A cysteine in a short turn between two strands, with acidic side chains nearby, marks the site studied here on a Knr4/Smi1-like domain-containing protein from Streptomyces.

Target sequence: MSIEFETTGPGADAALLAAFEGRTGLRIPVACRQLLHRHNGGELPSNFLDTPTGRDVGVGVTEMLGVDTGDDCDIEVRLRELRGRAPDWFLPLFDAECGNVVGVSVSDSDEGRVYFWDHEREGTGRAVVEVADTLDAFMESLRPVDDWDDEDN

Starting design, a helical minibinder of 94 residues: SKAAEDALWKFLMAIDNENMKAKSKEEHQAVYKKYFEAYGVTGQNKQFLVKVLKEMLAAKSVEEKREVFMRYFGNDDWKLESFARMVARGLRRQ

In silico complex, binder last:
């Protein structure tokens, strides 16, 4: 079930999350709120998300973003960076390898659904790909990276 | 940022310097394994960096290696910052 962290901060309380919602005008989906309450961001071991955009290898999900973290692994920082690049409904939650981002929809029609934003597809209209129905399903789909693989050297 | 660029360049040049001493495919693989395990480089990050490092190794001068680096990172600040964060995480864990 749960995602494992190598490092993580104390959970975000309701006041912290409400302040975020007030500043951004976004409503944090319930599953994301619960996760942030338990872990306000953190570093992950190498966990693979299988082939979200058709590449031969999966993509590592490396870090969960938090609220008011004081560094650049911060949801609001990533939102500002993604302005004009990703859809307005895309709430970033994890950094992935090669500049990619995993986030959840804050749209009423598919709230909490998990999407992968592919930096290499930016500007094509196809940068965002659904990878899970729910945050729990997404976290269950992550798998440990295999040990060193030298076929590509 | 200039700081991110310098950090990533330094990281890649450290690997390239050891690659220049390697005399076999096995020795190159050992260099990659050493640095990538120490910095937690896997998956697509590894695939991309091996591509960059092979081109840097083939270049005949530091100036030409810099040109390779700038081709991959000089016009893609988003990707540059992503890899710089990876390097910073690796340094913190040492």
């Amino acid at each position: 079930m749960s995602i494992e962290f190598e490092t993580t901060g104390p959970g975000a309380d309701a006041a912290l999350l409400a302040a975020f919602e007030g500043r951004t005008g976004l409503r944090i989906p319930v599953a994301c709120r619960q996760l942030l309450h338990r872990h306000n961001g953190g570093e992950l071991p190498s966990n693979f998300l299988d082939t979200p955009t058709g590449r031969d290898v999966g993509v590592g999900v490396t870090e969960m973003l938090g609220v008011d973290t004081g560094d650049d692994c911060d949801i609001e920082v990533r939102l500002r960076e993604l302005r004009g690049r990703a859809p307005d409904w895309f709430l970033p939650l994890f950094d992935a390898e090669c500049g990619n981002v995993v986030g959840v929809s804050v749209s009423d029609s598919d709230e909490g659904r998990v999407y992968f934003w592919d930096h290499e597809r930016e500007g094509t209209g196809r940068a965002v790909v659904e990878v899970a129905d729910t945050l729990d399903a997404f976290m269950e789909s992550l798998r440990p990276v295999d040990d060193w693989d030298d076929e590509d050297n | 940022s200039k700081a991110a660029e310098d950090a990533l360049w330094k990281f890649l040049m450290a690997i390239d310097n050891e690659n220049m001493k390697a005399k076999s495919k096995e020795e190159h693989q050992a260099v990659y394994k050493k640095y990538f395990e120490a910095y937690g480089v896997t998956g697509q990050n590894k695939q991309f960096l091996v591509k960059v490092l092979k081109e840097m190794l083939a270049a005949k001068s530091v100036e030409e290696k810099r040109e390779v680096f700038m081709r991959y990172f000089g016009n893609d600040d988003w990707k540059l910052e992503s890899f710089a964060r990876m390097v910073a995480r690796g340094l913190r864990r040492q």

All structures and effects on binding described here are computed, not measured in a laboratory. Each trial modifies the template, the best design so far, and its replacements are kept only if it ranks higher.

Trial 1 combines K33T with R85I and ranks far lower than the template. Binder Arg85, in helix 5, forms a salt bridge with target Asp95 and lies against Asp72, whereas binder Lys33 has no steady partner. Losing the arginine's charge is a plausible cause, but neither replacement is tested alone, and the variant cannot be placed reliably on the target.

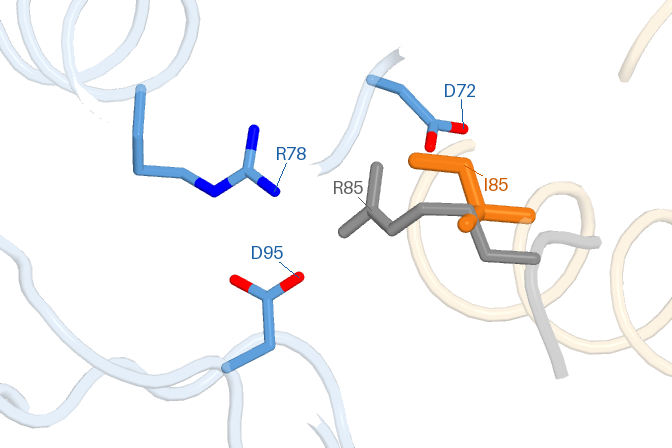
R85I near target Asp72, Arg78 and Asp95, with the old side chain gray, the new one orange and target residues blue. Each close-up shows one of several predicted models, with close polar atoms joined by dashes; the text goes by what most predictions agree on, which may be fewer bonds.

In trial 2, Q29S and V50A leave predicted binding essentially unchanged. The shorter side chains lose touch with the target's C-terminal Asn153, while binder Glu37 and Lys46 pick up target Trp148 and Asp147. One hold on this tail may substitute for another.

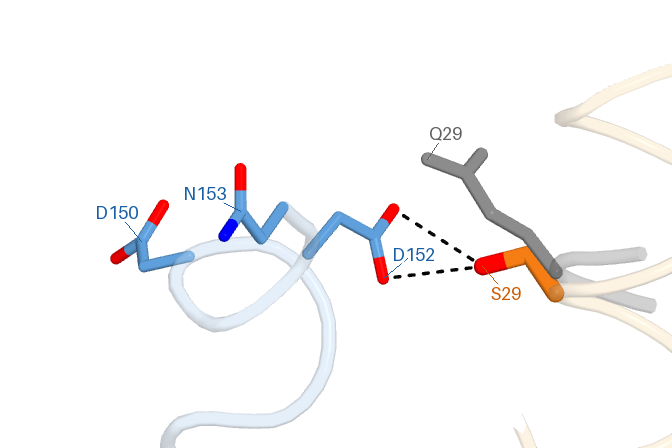
Q29S beside target Asp150, Asp152 and Asn153.

Trial 3, Y32R with Q47E, is predicted to boost binding greatly. In binder helix 2, Tyr32 rests on target Asn153, whereas Arg32 forms a salt bridge with Asp150. In helix 3, Gln47 only grazes target Val57, whereas Glu47 lies against it and pairs with Arg55. Both replacements supply a complementary charge, which probably explains the gain, though their shares are unknown. Both enter the template.

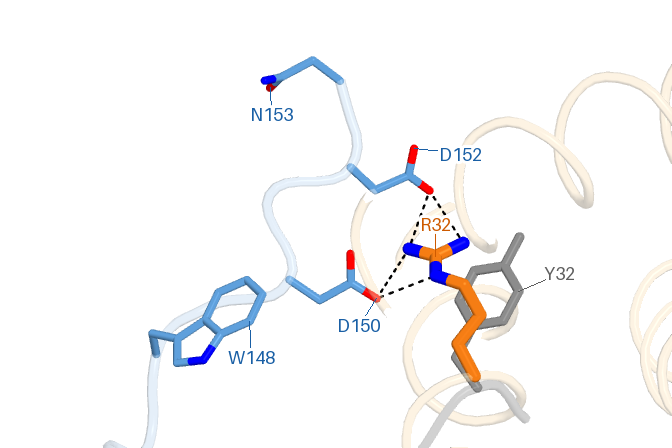
Y32R with target Trp148, Asp150, Asp152 and Asn153.

Trial 4 makes E37M alone, which is disfavored by the calculation. Neither side chain at this helix 2 position has a steady target contact. Binder Gln29 loses its hydrogen bond to the backbone of target Asp150, but the contacts offer no direct explanation.

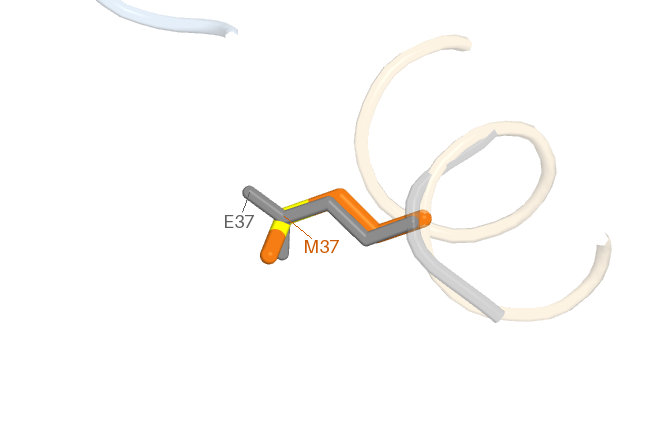
E37M, with no target residue close enough to be drawn.

With G43V, in trial 5, predicted binding is reduced. The binder's loop glycine only brushes the target, while valine presses on target Val57, Gly58 and Val59. Next door, binder Gln44 loses hydrogen bonds to target Arg55 and Gly58, suggesting that the added bulk disturbs its seating.

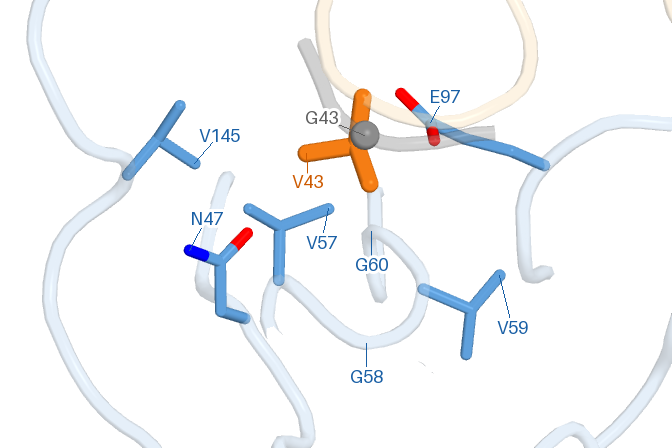
G43V beside target Val57, Gly58, Val59 and Glu97.

Trial 6 pairs F36L with S82G and is predicted to be strongly deleterious. Binder Ser82, in helix 5, hydrogen-bonds to the backbone of target Gly99, which glycine scarcely reaches. Glycine may also loosen the helix. Binder position 36 has no steady target contact with either side chain, but leucine could alter the binder's own packing, so the cause remains open.

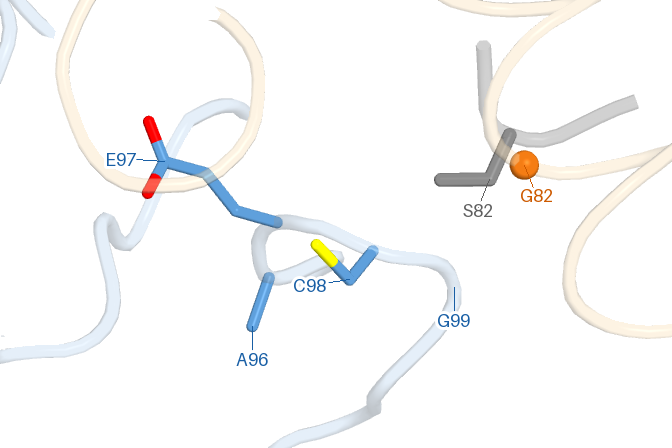
S82G with target Ala96, Glu97, Cys98 and Gly99.

Q44R and S82A, in trial 7, rank lower. Binder Gln44, in helix 3, hydrogen-bonds to target Thr51, Arg55 and Asn100; arginine gives up these bonds and lies against Gly58 and Glu97. Binder Ala82 suits a helix but has no hydroxyl to offer target Gly99. Either loss of polar contact could be responsible.

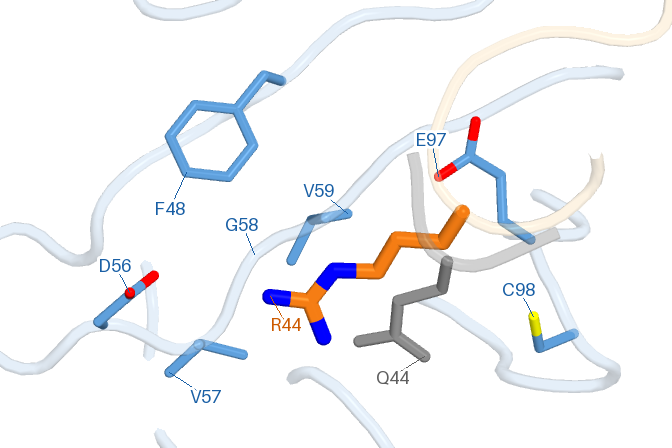
Q44R among target Val57, Gly58, Val59 and Glu97.

Trial 8 combines E37M with W78M, and predicted binding is improved. Binder Trp78, in helix 5, covers a target patch that includes Leu82, Trp117 and His119. Methionine stays on this patch but gives up target Arg78, Glu81 and a hydrogen bond to Gly99. Binder Asp77 gains a salt bridge with target Arg85, and Met37 now touches target Trp148. Since E37M alone ranks lower, the gain probably comes from the slimmer, more flexible Met78 or from the combination. Both replacements are carried forward.

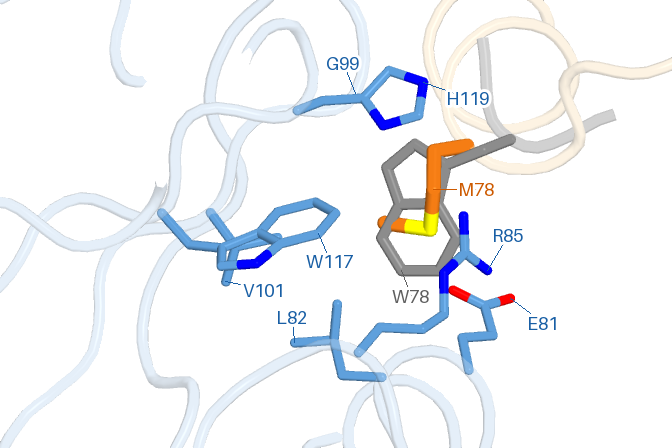
W78M with target Leu82, Arg85, Gly99, Trp117 and His119.

In trial 9, M37P and T42K are predicted to diminish binding. Binder Pro37 still touches target Trp148, but proline lacks the amide hydrogen that a regular helix uses. In the binder's loop, Lys42 trades threonine's contacts with target Glu97 and Val145 for a salt bridge to Asp147. Helix strain or the lost contacts may outweigh the new ion pair.

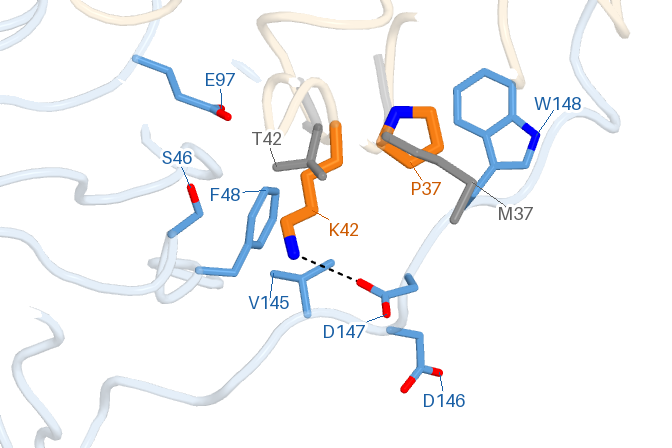
T42K and M37P near target Glu97, Val145, Asp147 and Trp148.

Trial 10, K25D with Q44N, ranks lower. Binder Lys25 hydrogen-bonds to the backbone of target Asn153; aspartate makes no steady contact and may be repelled by the acidic tail. Binder Asn44, one methylene shorter than glutamine, bonds to target Gly58 and Glu97 but no longer reaches Arg55 or Val57. The two effects cannot be separated.

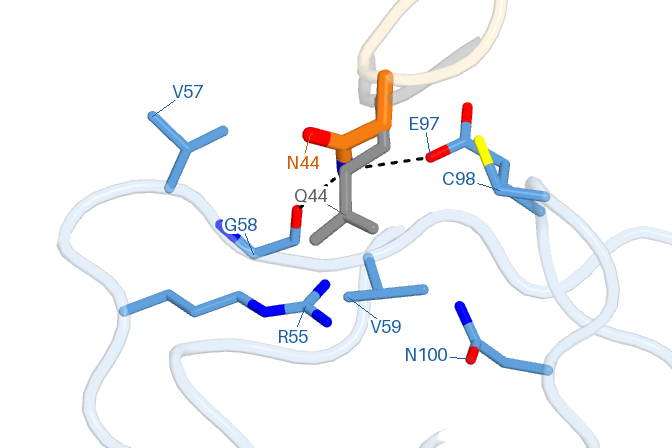
Q44N among target Arg55, Val57, Gly58 and Glu97.

A4D, in trial 11, is favored by the calculation and joins the template. Neither residue at this helix 1 position has a steady target contact. Elsewhere, binder Ser82 and Arg85 settle against target Cys98 and Asp95, while a few other contacts lapse. These distant shifts do not clearly explain the gain.

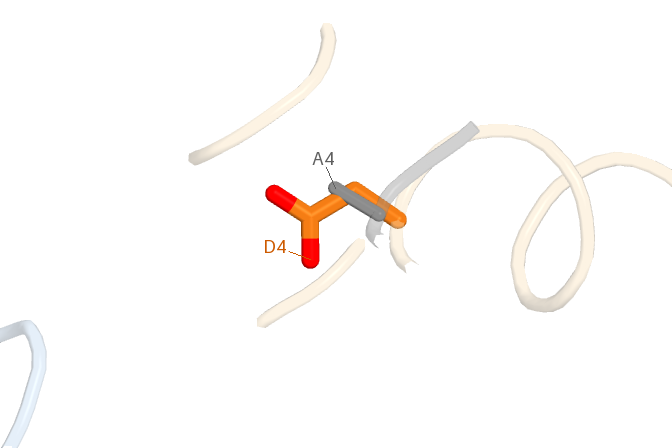
A4D, with no target residue close enough to be drawn.

Trial 12 makes R92K, which is predicted to be neutral and is not kept. Both side chains form a salt bridge from binder helix 5 to target Glu43, so a positive charge seems to serve here in either form.

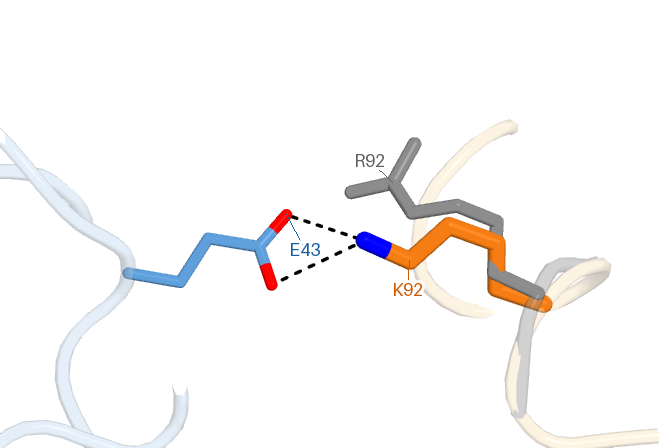
R92K beside target Glu43.

With K33V and T42Y, in trial 13, predicted binding is reduced. Binder Val33 loses lysine's contact with target Trp148. Binder Tyr42 keeps threonine's partners, target Phe48 and Val145, and adds Ser46, Gly60 and Glu97, but binder Arg89 loses its salt bridge to target Glu6. The ring's wider footprint apparently fails to offset the losses, although either replacement could be the cause.

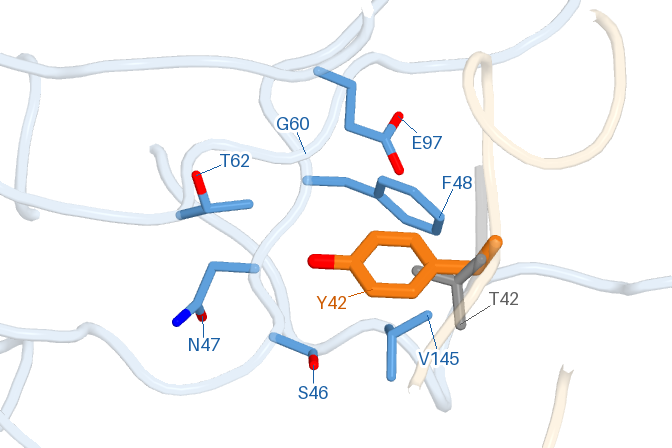
T42Y with target Ser46, Phe48, Gly60, Glu97 and Val145.

Trial 14, F48W, is predicted to be deleterious. Binder Phe48, in helix 3, just brushes target Cys98, while tryptophan leans on both Cys98 and Glu120. Binder Met78 loses contact with target Gly99 and Trp117, suggesting that the larger ring nudges the methionine out of position.

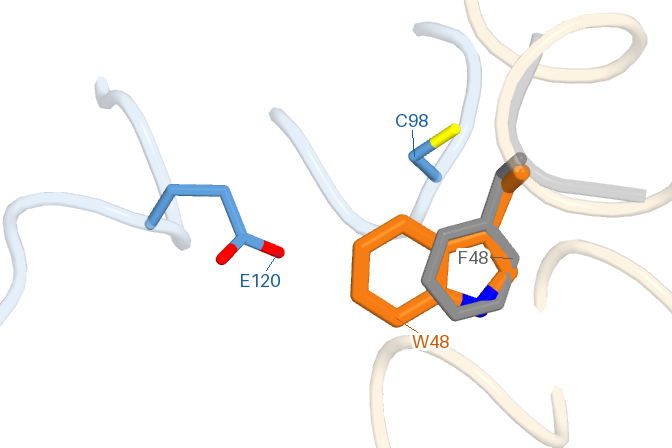
F48W beside target Cys98 and Glu120.

In trial 15, K54R leaves predicted binding about the same, so lysine stays. From binder helix 3, either side chain lies against target Asn153 and hydrogen-bonds to its backbone; the guanidinium group appears to add nothing.

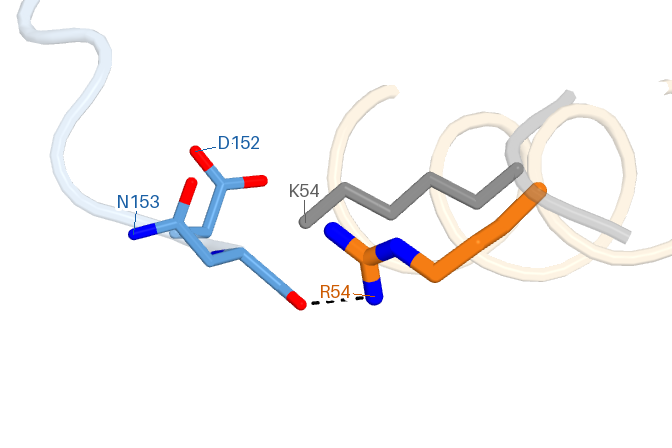
K54R beside target Asp152 and Asn153.

Trial 16 joins F36I to K54P and is disfavored by the calculation. Binder Phe36 touches target Trp148 in this template, and isoleucine does not. Binder Pro54 abandons target Asn153 and may distort helix 3, where Asn45 and Lys46 lose hydrogen bonds to target Glu97 and Asp149. Both replacements plausibly loosen the hold on the tail.

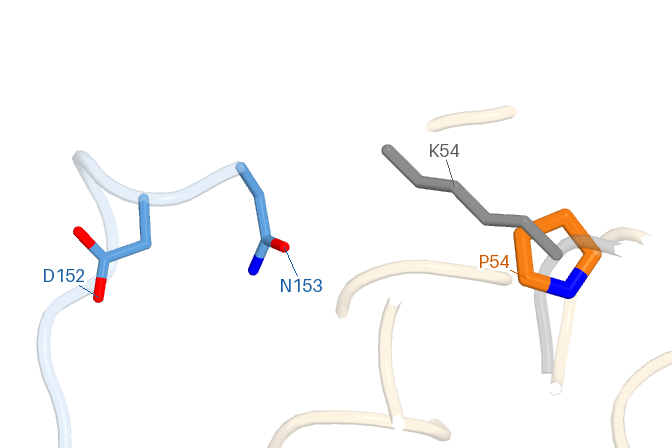
K54P beside target Asp152 and Asn153.

The best design is that of trial 11, which carries A4D, Y32R, E37M, Q47E and W78M and ranks far higher than the start.

Final sequence: SKADEDALWKFLMAIDNENMKAKSKEEHQAVRKKYFMAYGVTGQNKEFLVKVLKEMLAAKSVEEKREVFMRYFGNDDMKLESFARMVARGLRRQ

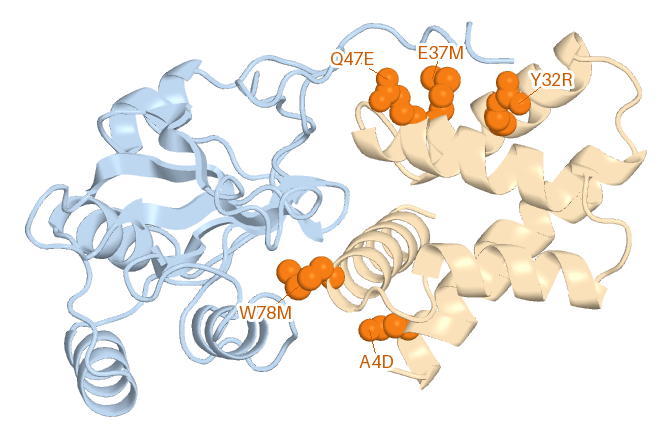
The final complex, with the target pale blue, the binder pale orange and the side chains that differ from the start as orange spheres.

The predictions favor a binder that matches this target's charges and hydrogen-bonds to its exposed backbone. Along helix 5, binder Arg85, Arg89, Arg92 and Arg93 meet target Asp72, Asp95, Glu63, Glu43 and Glu6, with lysine about equally suitable at 92. Binder Lys79 and Asp77 pair with target Glu120 and Arg85. Around target Cys98, the favored arrangement has binder Asn45 and Ser82 bonding to the backbone and Phe83 against the cysteine. To either side, binder Gln44 reaches target Arg55, and a flexible nonpolar Met78 covers target Leu82 and Trp117. The target's tail suits basic side chains at binder positions 32 and 54, with Lys33 and Phe36 against target Trp148. Binder Glu47, Met37 and Asp4 belong to the favored sequence, though none has a steady contact in the final model.

The calculation disfavors added bulk at binder positions 43 and 48, even though it creates contacts. On the less certain evidence of paired replacements, it also disfavors proline in helices 2 and 3, lysine or tyrosine at 42, and the loss of binder Gln44, Ser82 or Arg85.